Edits to a minibinder against a DUF2141 domain-containing protein

The target was a DUF2141 domain-containing protein from Alphaproteobacteria.

Target sequence: MKIRVITLTILFLLSIRDLHAGKIKIMITNIQEEKGTIHYGVYNSAENFPKEKGKIYGGYMNVSEVIKNGLVISNLDEAYYAVAVYHDKNLNNQFDSFFSIPTESYGFSKNAPVFLGPPKFEDASFFVGESEEVELKIELR

Starting binder sequence: SEEEERKVKETIALRYQLIQMKKDAERGAEMYEEKAGEGDEEARERYRRVRDKLRRLREEIERALENPPETAEEAMRMLFKYLGKMFIIQAEA

This is the structural model for those sequences.
């Protein structure tokens, strides 16, 4: 009995933990084609933003699913975050530097402007509070 | 020909970059307008100047796009011109 009670208590505590975690819901606009995938990376510091090694979370989703459901990122601690996205139209998994002629659309949270390189983390970042759901739009460029 | 098709694709891609640069000037102006609501008076005035310069740059690019460049070389010259202007404006912030 004590072992079963401890196991059930642990499972219950694990299940309710997620109810208090922060969440980001992202609506992506200016998608030119419904072909391919949307890739995203989530960052919580300026270090290595927006490079691959700086991502704390990431993934990809078919464009059709992104249009229907948006991007949802769950189980986030209270912190500042930034999000980078790109549309991989031909599935080559490239996110080229600003100095090359881009063949794919991309964007950053807060629609941070892109001048001579990627934006600063601080210009793209937003706060996610404890158990807060933050909704934002990213316009692809 | 394959070379002619490549040149057309390059020109279209560079025109698209000019459109994105116009949008980034607008987004930058919005960002510095927000920043101008914070800080001491000197910082706020500096951000307002930068905001206004970015708005004027956006208008300049928009007017230029009414007669878009017809070659990749012309489009690239425009792109570098506006990148230089954006760099100078950004350095003032």

All structures and binding effects described here were computed, and would need to be confirmed by experiment.

Trial 1 made the edit D24N in the binder's first helix. D24 lay against target P113 and V114, hydrogen-bonded to the V114 backbone and formed a salt bridge with target R141. Predicted binding was far weaker than for the starting design, which remained the baseline. The variant could not be placed reliably on the target. Asparagine keeps the size of aspartate but not its charge, suggesting that the pairing with R141 mattered.

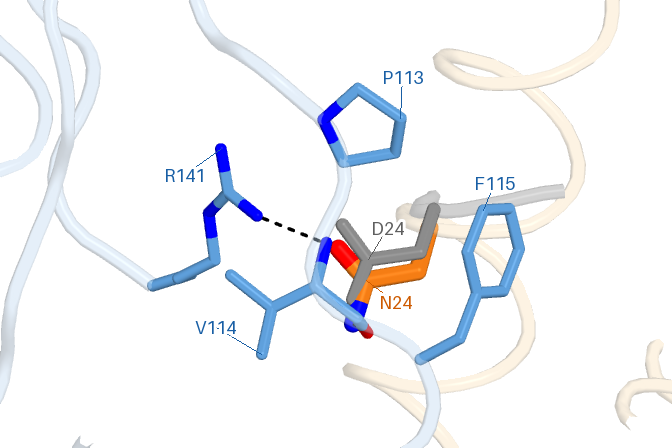
D24N near target P113, V114 and R141, with the old side chain gray, the new one orange and target residues blue. Dashes in these pictures mark polar contacts in a single prediction; the description keeps to bonds found in a majority of the models.

Trial 2 combined Y16F, R27H and F87W. Y16 touched target R141, and F87, in the third helix, touched target L116. R27 contacted target N111 and paired with E139, but sat near the like-charged R141. Relative to the baseline, the variant was predicted to be a much poorer binder. No dependable bound structure emerged, and the loss could not be assigned to one edit.

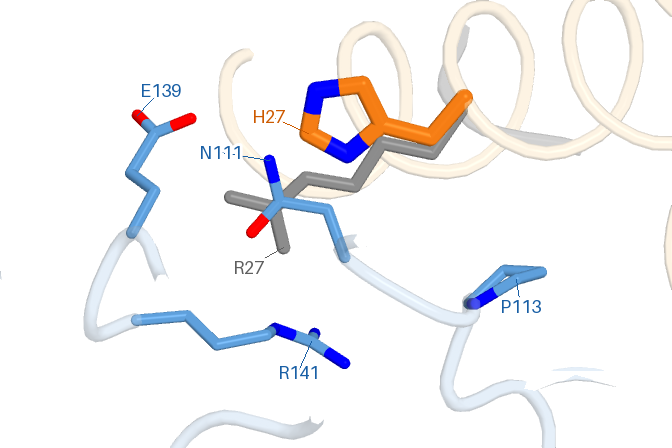
R27H with target N111, P113, E139 and R141.

Trial 3 paired L14F, at a position without lasting target contact, with R27N, replacing the arginine beside target N111, E139 and R141. In the predictions, this variant appeared to bind less tightly than the baseline. Its placement was uncertain. Asparagine may have been too short to reach E139, although L14F could also have contributed.

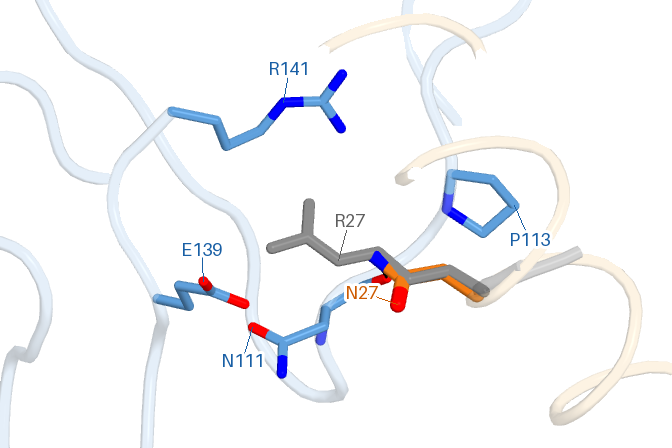
R27N with target N111, P113, E139 and R141.

Trial 4 introduced R27M and M31F. R27 lay between the target's oppositely charged E139 and R141, and M31, a helical turn further on, touched target P113 and D123. Here the edits raised predicted binding greatly, and the variant became the baseline. M27 lay against N111, E139 and R141, while F31 added target A112 to its position's contacts. The binder shifted, bringing its Y32 onto target P113 and F115 and its E30 near the like-charged E139, while D24 lost its backbone hydrogen bond. Methionine probably relieved repulsion from R141, and the aromatic ring may have covered the proline better.

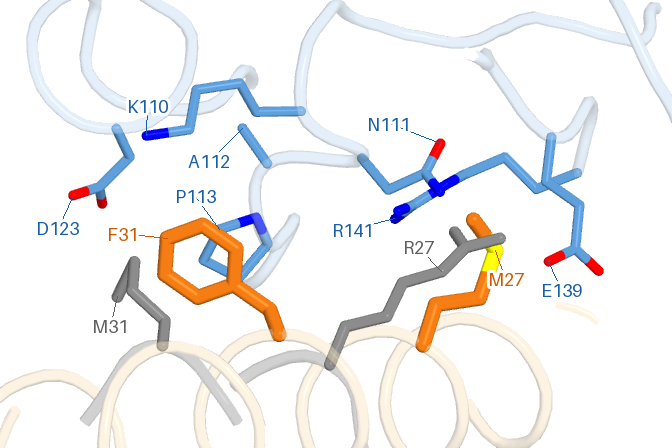
R27M and M31F with target N111, A112, P113, D123, E139 and R141.

Trial 5 combined Q17K and F31L. Q17 only grazed target P102, whereas F31 covered target A112, P113 and D123. Computed binding strength was lower than for the baseline. K17 reached target F98 and T103, but L31 lost A112. The binder moved, and D24 hydrogen-bonded to target Y106 and the V114 backbone, while Y32 left P113 and F115. The smaller leucine may have supported the baseline arrangement less well, though its effect was not isolated.

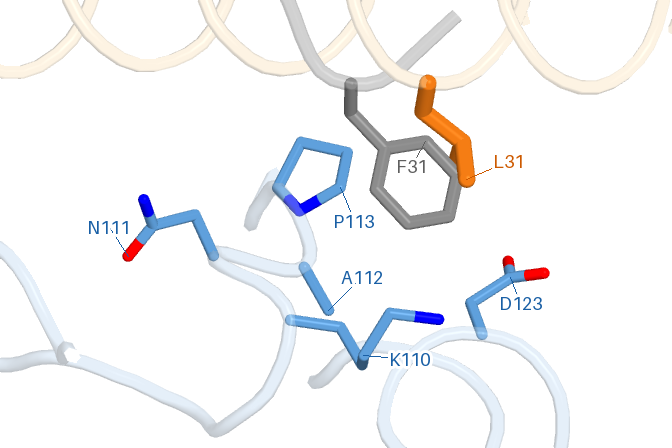
F31L with target A112, P113 and D123.

Trial 6 made E30H, Y32L and K35D. E30 was near target E139, Y32 rested on target P113 and F115, and K35 brushed target D123. Relative to the baseline, these edits made a far poorer binder in the model, with no trustworthy placement. Losing the tyrosine ring or putting an acid near D123 could have outweighed any relief of repulsion at E139.

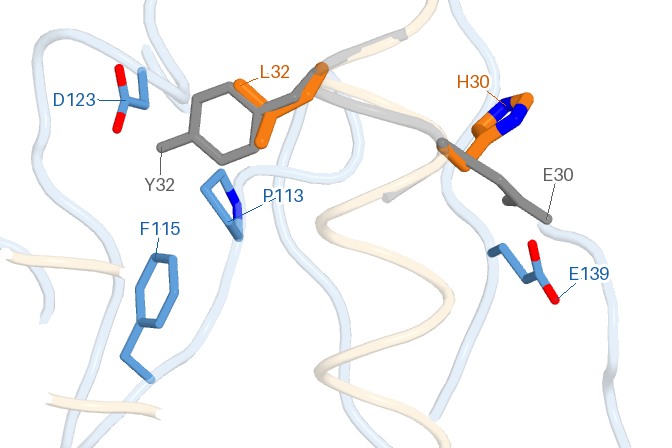
Y32L and E30H, overlaid on the earlier design's pose, with target P113, F115, D123 and E139.

Trial 7 combined F31D and M86Q. F31 contacted target A112, P113 and D123, and M86, in the third helix, lay on target F115. The variant was expected to bind much less tightly than the baseline, and its position was unresolved. Both edits made nonpolar contacts polar, and D31 might also have repelled D123.

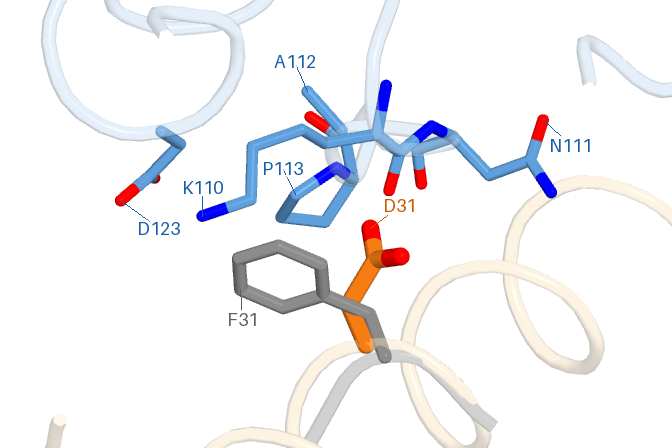
F31D, overlaid on the earlier design's pose, with target A112, P113 and D123.

Trial 8 tested D24A. In the baseline, D24 touched target V114 and paired with R141. Here the edit sharply lowered predicted binding, and no reliable complex was obtained. Alanine favors helices, but that apparently could not compensate for the missing carboxylate.

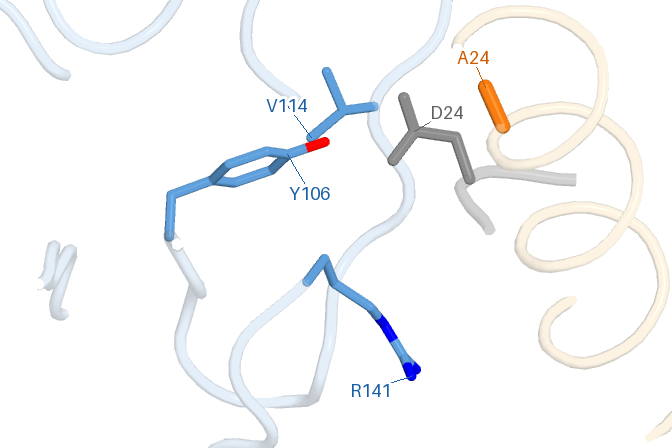
D24A with target Y106, V114 and R141.

Trial 9 tested D24L at the same site beside target V114 and R141. Modelled binding strength was far below that of the baseline, with no settled orientation. Leucine might suit a neighboring valine, but it offered R141 no charged partner.

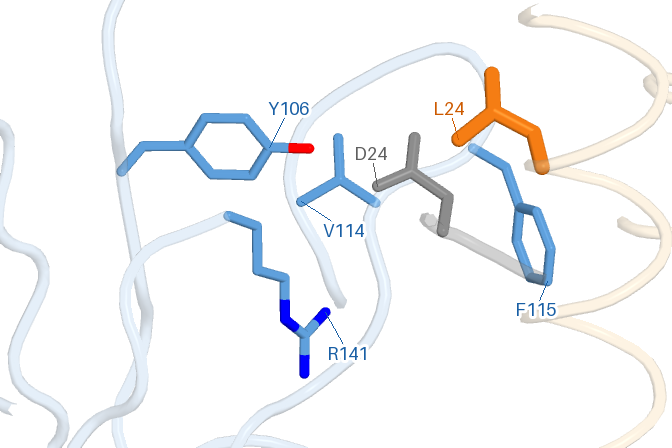
D24L with target Y106, V114, F115 and R141.

Trial 10 made F31M, returning the position facing target A112, P113 and D123 to its starting residue. Relative to the baseline, this made a much poorer predicted binder, which could not be positioned with confidence. The single edit showed that F31 mattered when M27 was present, perhaps because a broad, rigid ring fitted this surface better than a flexible chain.

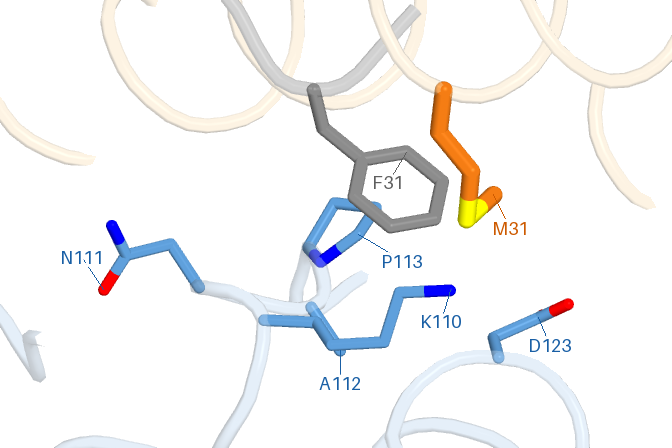
F31M with target A112, P113 and D123.

Trial 11 tested M27H, replacing the methionine that lay along target N111, E139 and R141. Taken alone, the edit was predicted to leave the binder far more weakly bound than the baseline. The bound geometry was uncertain. A shorter, polar ring probably could not follow those side chains as methionine did.

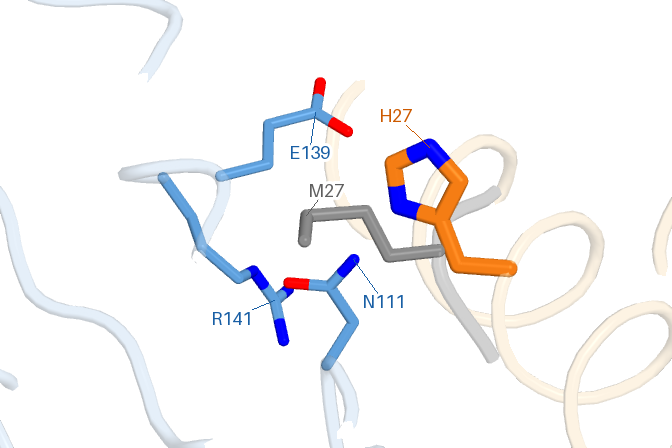
M27H with target N111, E139 and R141.

Trial 12 combined D24E, at the salt bridge to target R141, with F31M, over target A112, P113 and D123. Here the pair greatly lowered computed binding and gave no dependable structure. Because F31M alone had caused a large loss, the trial did not establish whether the longer acid was tolerated.

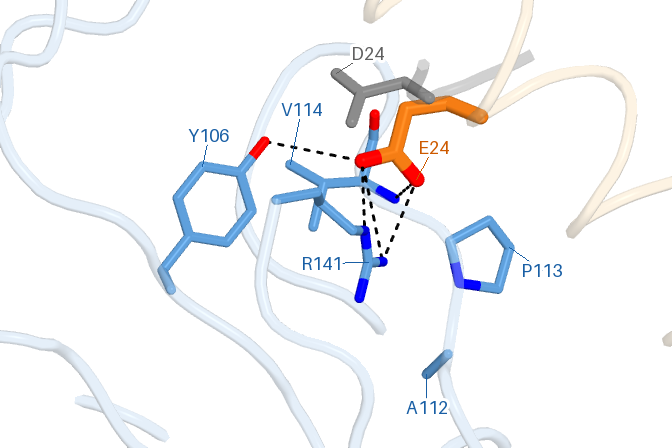
D24E with target Y106, P113, V114 and R141.

Trial 13 introduced Y16W, K23H and F31L. Y16 touched target P102, K23 contacted target R141 and paired with E139, and F31 covered the patch around target P113. Predicted binding strength was far lower than for the baseline, and the placement was unreliable. Histidine would probably have weakened the salt bridge, but the added bulk of W16 or the loss of the F31 ring could also have been responsible.

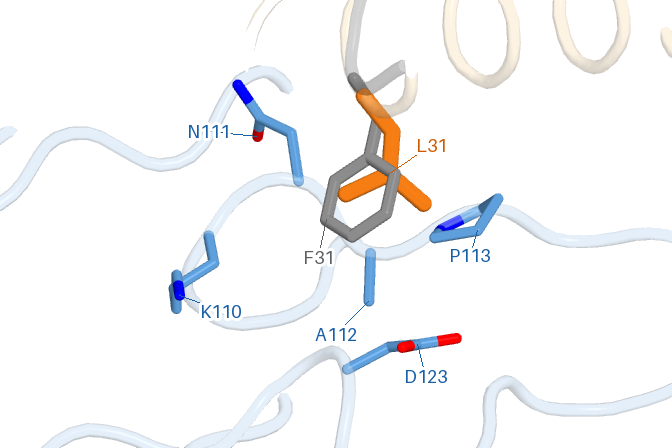
F31L, overlaid on the earlier design's pose, with target A112, P113 and D123.

Trial 14 tested D24Y, replacing the aspartate next to target V114 and R141. Relative to the baseline, the result was a far poorer binder by prediction, without a well-defined complex. Tyrosine can stack against arginine, but its large, neutral ring seemed no substitute for a compact acid.

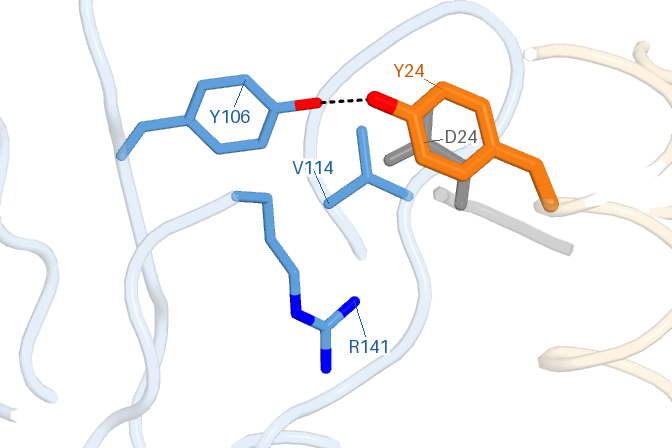
D24Y with target Y106, V114 and R141.

Trial 15 combined L54Q in the second helix with L83F and Q90I in the third. L54 grazed target F115, L83 touched target L116, and Q90 rested on F115. The variant was expected to bind far less tightly than the baseline. Q54 made no lasting contact, F83 touched both F115 and L116, and I90 stayed on F115. Binder F87 gained contact with F115 while Y32 lost it. These contacts did not readily explain so large a loss.

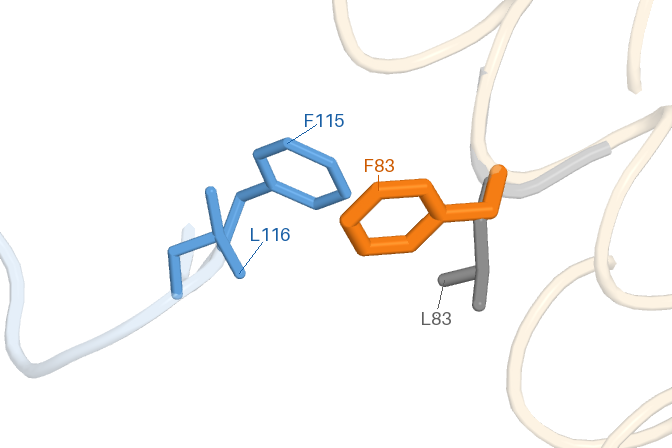
L83F with target F115 and L116, the old binder overlaid on the new pose.

Trial 16 paired K23L with D24S. K23 formed a salt bridge with target E139, and D24 formed one with target R141. Here the edits lowered predicted binding steeply, leaving the binder's position in doubt. Removing both charges probably cost the complementary pairing with this part of the target.

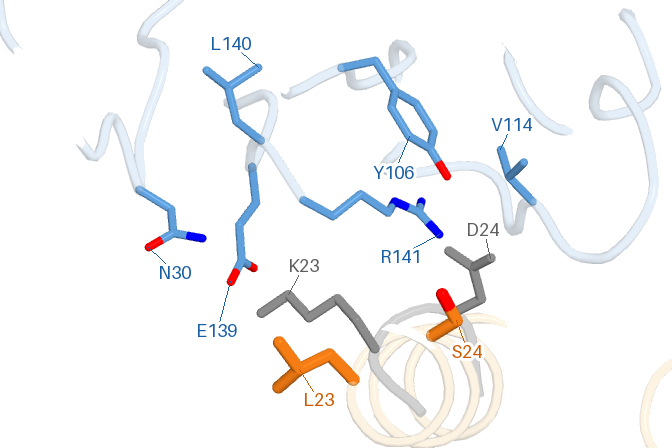
D24S and K23L with target V114, E139 and R141.

Trial 17 tested G28N, at a first-helix glycine that only skimmed target P113. Computed binding strength was higher than for the baseline, and the edit was carried forward. N28 lay against P113 and hydrogen-bonded to target R141 and the V114 backbone. Binder L83 moved from target L116 to F115, which F87 also gained, while Y32 left F115 and K23 lost its salt bridge. The amide probably helped by filling unused space and satisfying nearby polar groups.

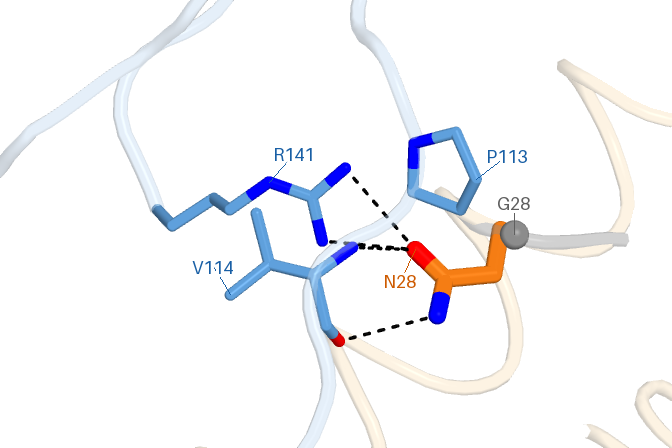
G28N with target P113, V114 and R141.

Trial 18 made F87D, replacing a ring that now rested on target F115. Relative to the new baseline, this made a poorer predicted binder. D87 still touched F115, but a small, charged side chain was probably a worse partner for that nonpolar surface.

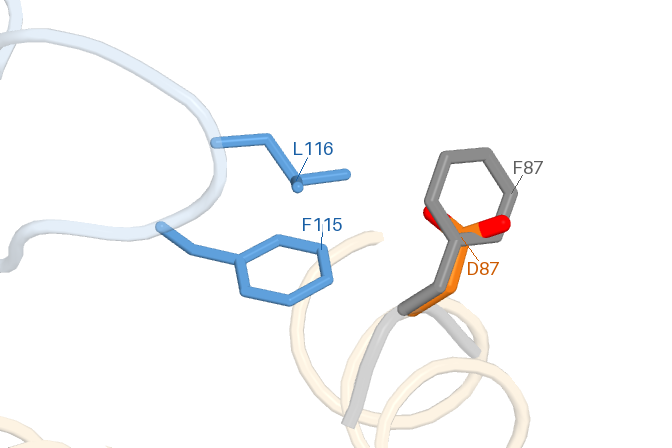
F87D with target F115 and L116.

Trial 19 combined E41G, Q90E and A93V. Binder E41 and A93 lay in loops without lasting target contact, and Q90 touched target F115. The predictions suggested tighter binding than for the baseline, and all three edits were kept. G41 remained out of contact, E90 stayed on F115, and V93 grazed target K120. Binder K23 regained its salt bridge with E139, and F87 regained L116. These recovered contacts may have helped, but no single edit could be credited.

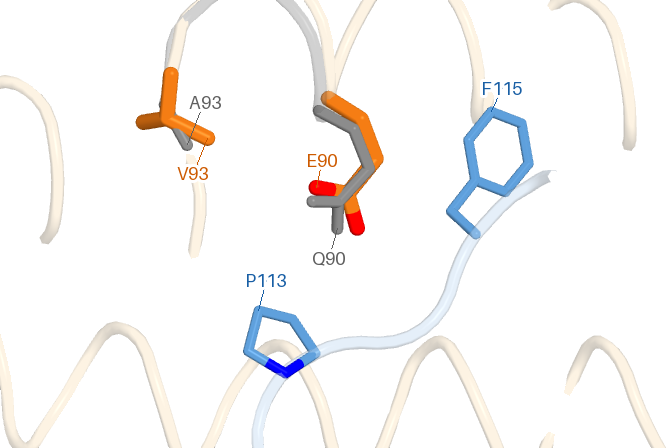
Q90E and A93V with target P113 and F115.

The best design overall carried R27M, G28N, M31F, E41G, Q90E and A93V. It was predicted to bind far better than the starting design, with a confidently modelled interface.

Final binder sequence: SEEEERKVKETIALRYQLIQMKKDAEMNAEFYEEKAGEGDGEARERYRRVRDKLRRLREEIERALENPPETAEEAMRMLFKYLGKMFIIEAEV

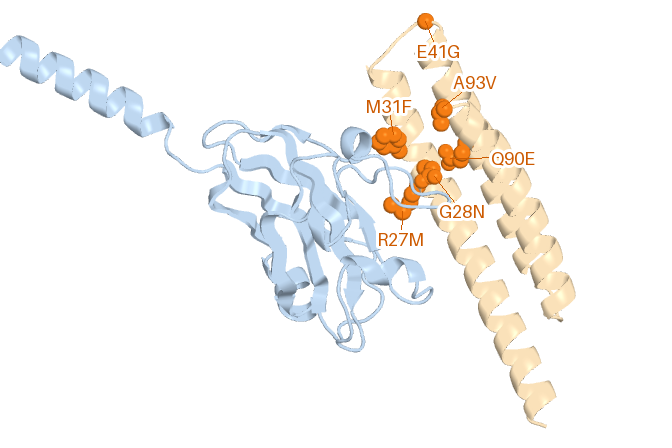
The final complex, with the target pale blue, the binder pale orange and side chains that differ from the start as orange spheres.

For this target, the predictions favored a first helix presenting aspartate at position 24 to target R141, a long, neutral methionine at 27 along N111, E139 and R141, an asparagine at 28 to hydrogen-bond with R141 and the V114 backbone, and an aromatic ring at 31 over A112 and P113. Binder K23 paired with E139, Y16 lay on P102 and T103, and Y32 on P113, although none was tested alone. In the third helix, L83, M86, F87 and E90 gathered around target F115, with F87 also reaching L116 and preferred to an acid. The predictions argued against neutral residues at 24, histidine at 27 and loss of the ring at 31 or 87, and gave no support to simply making the third helix more hydrophobic.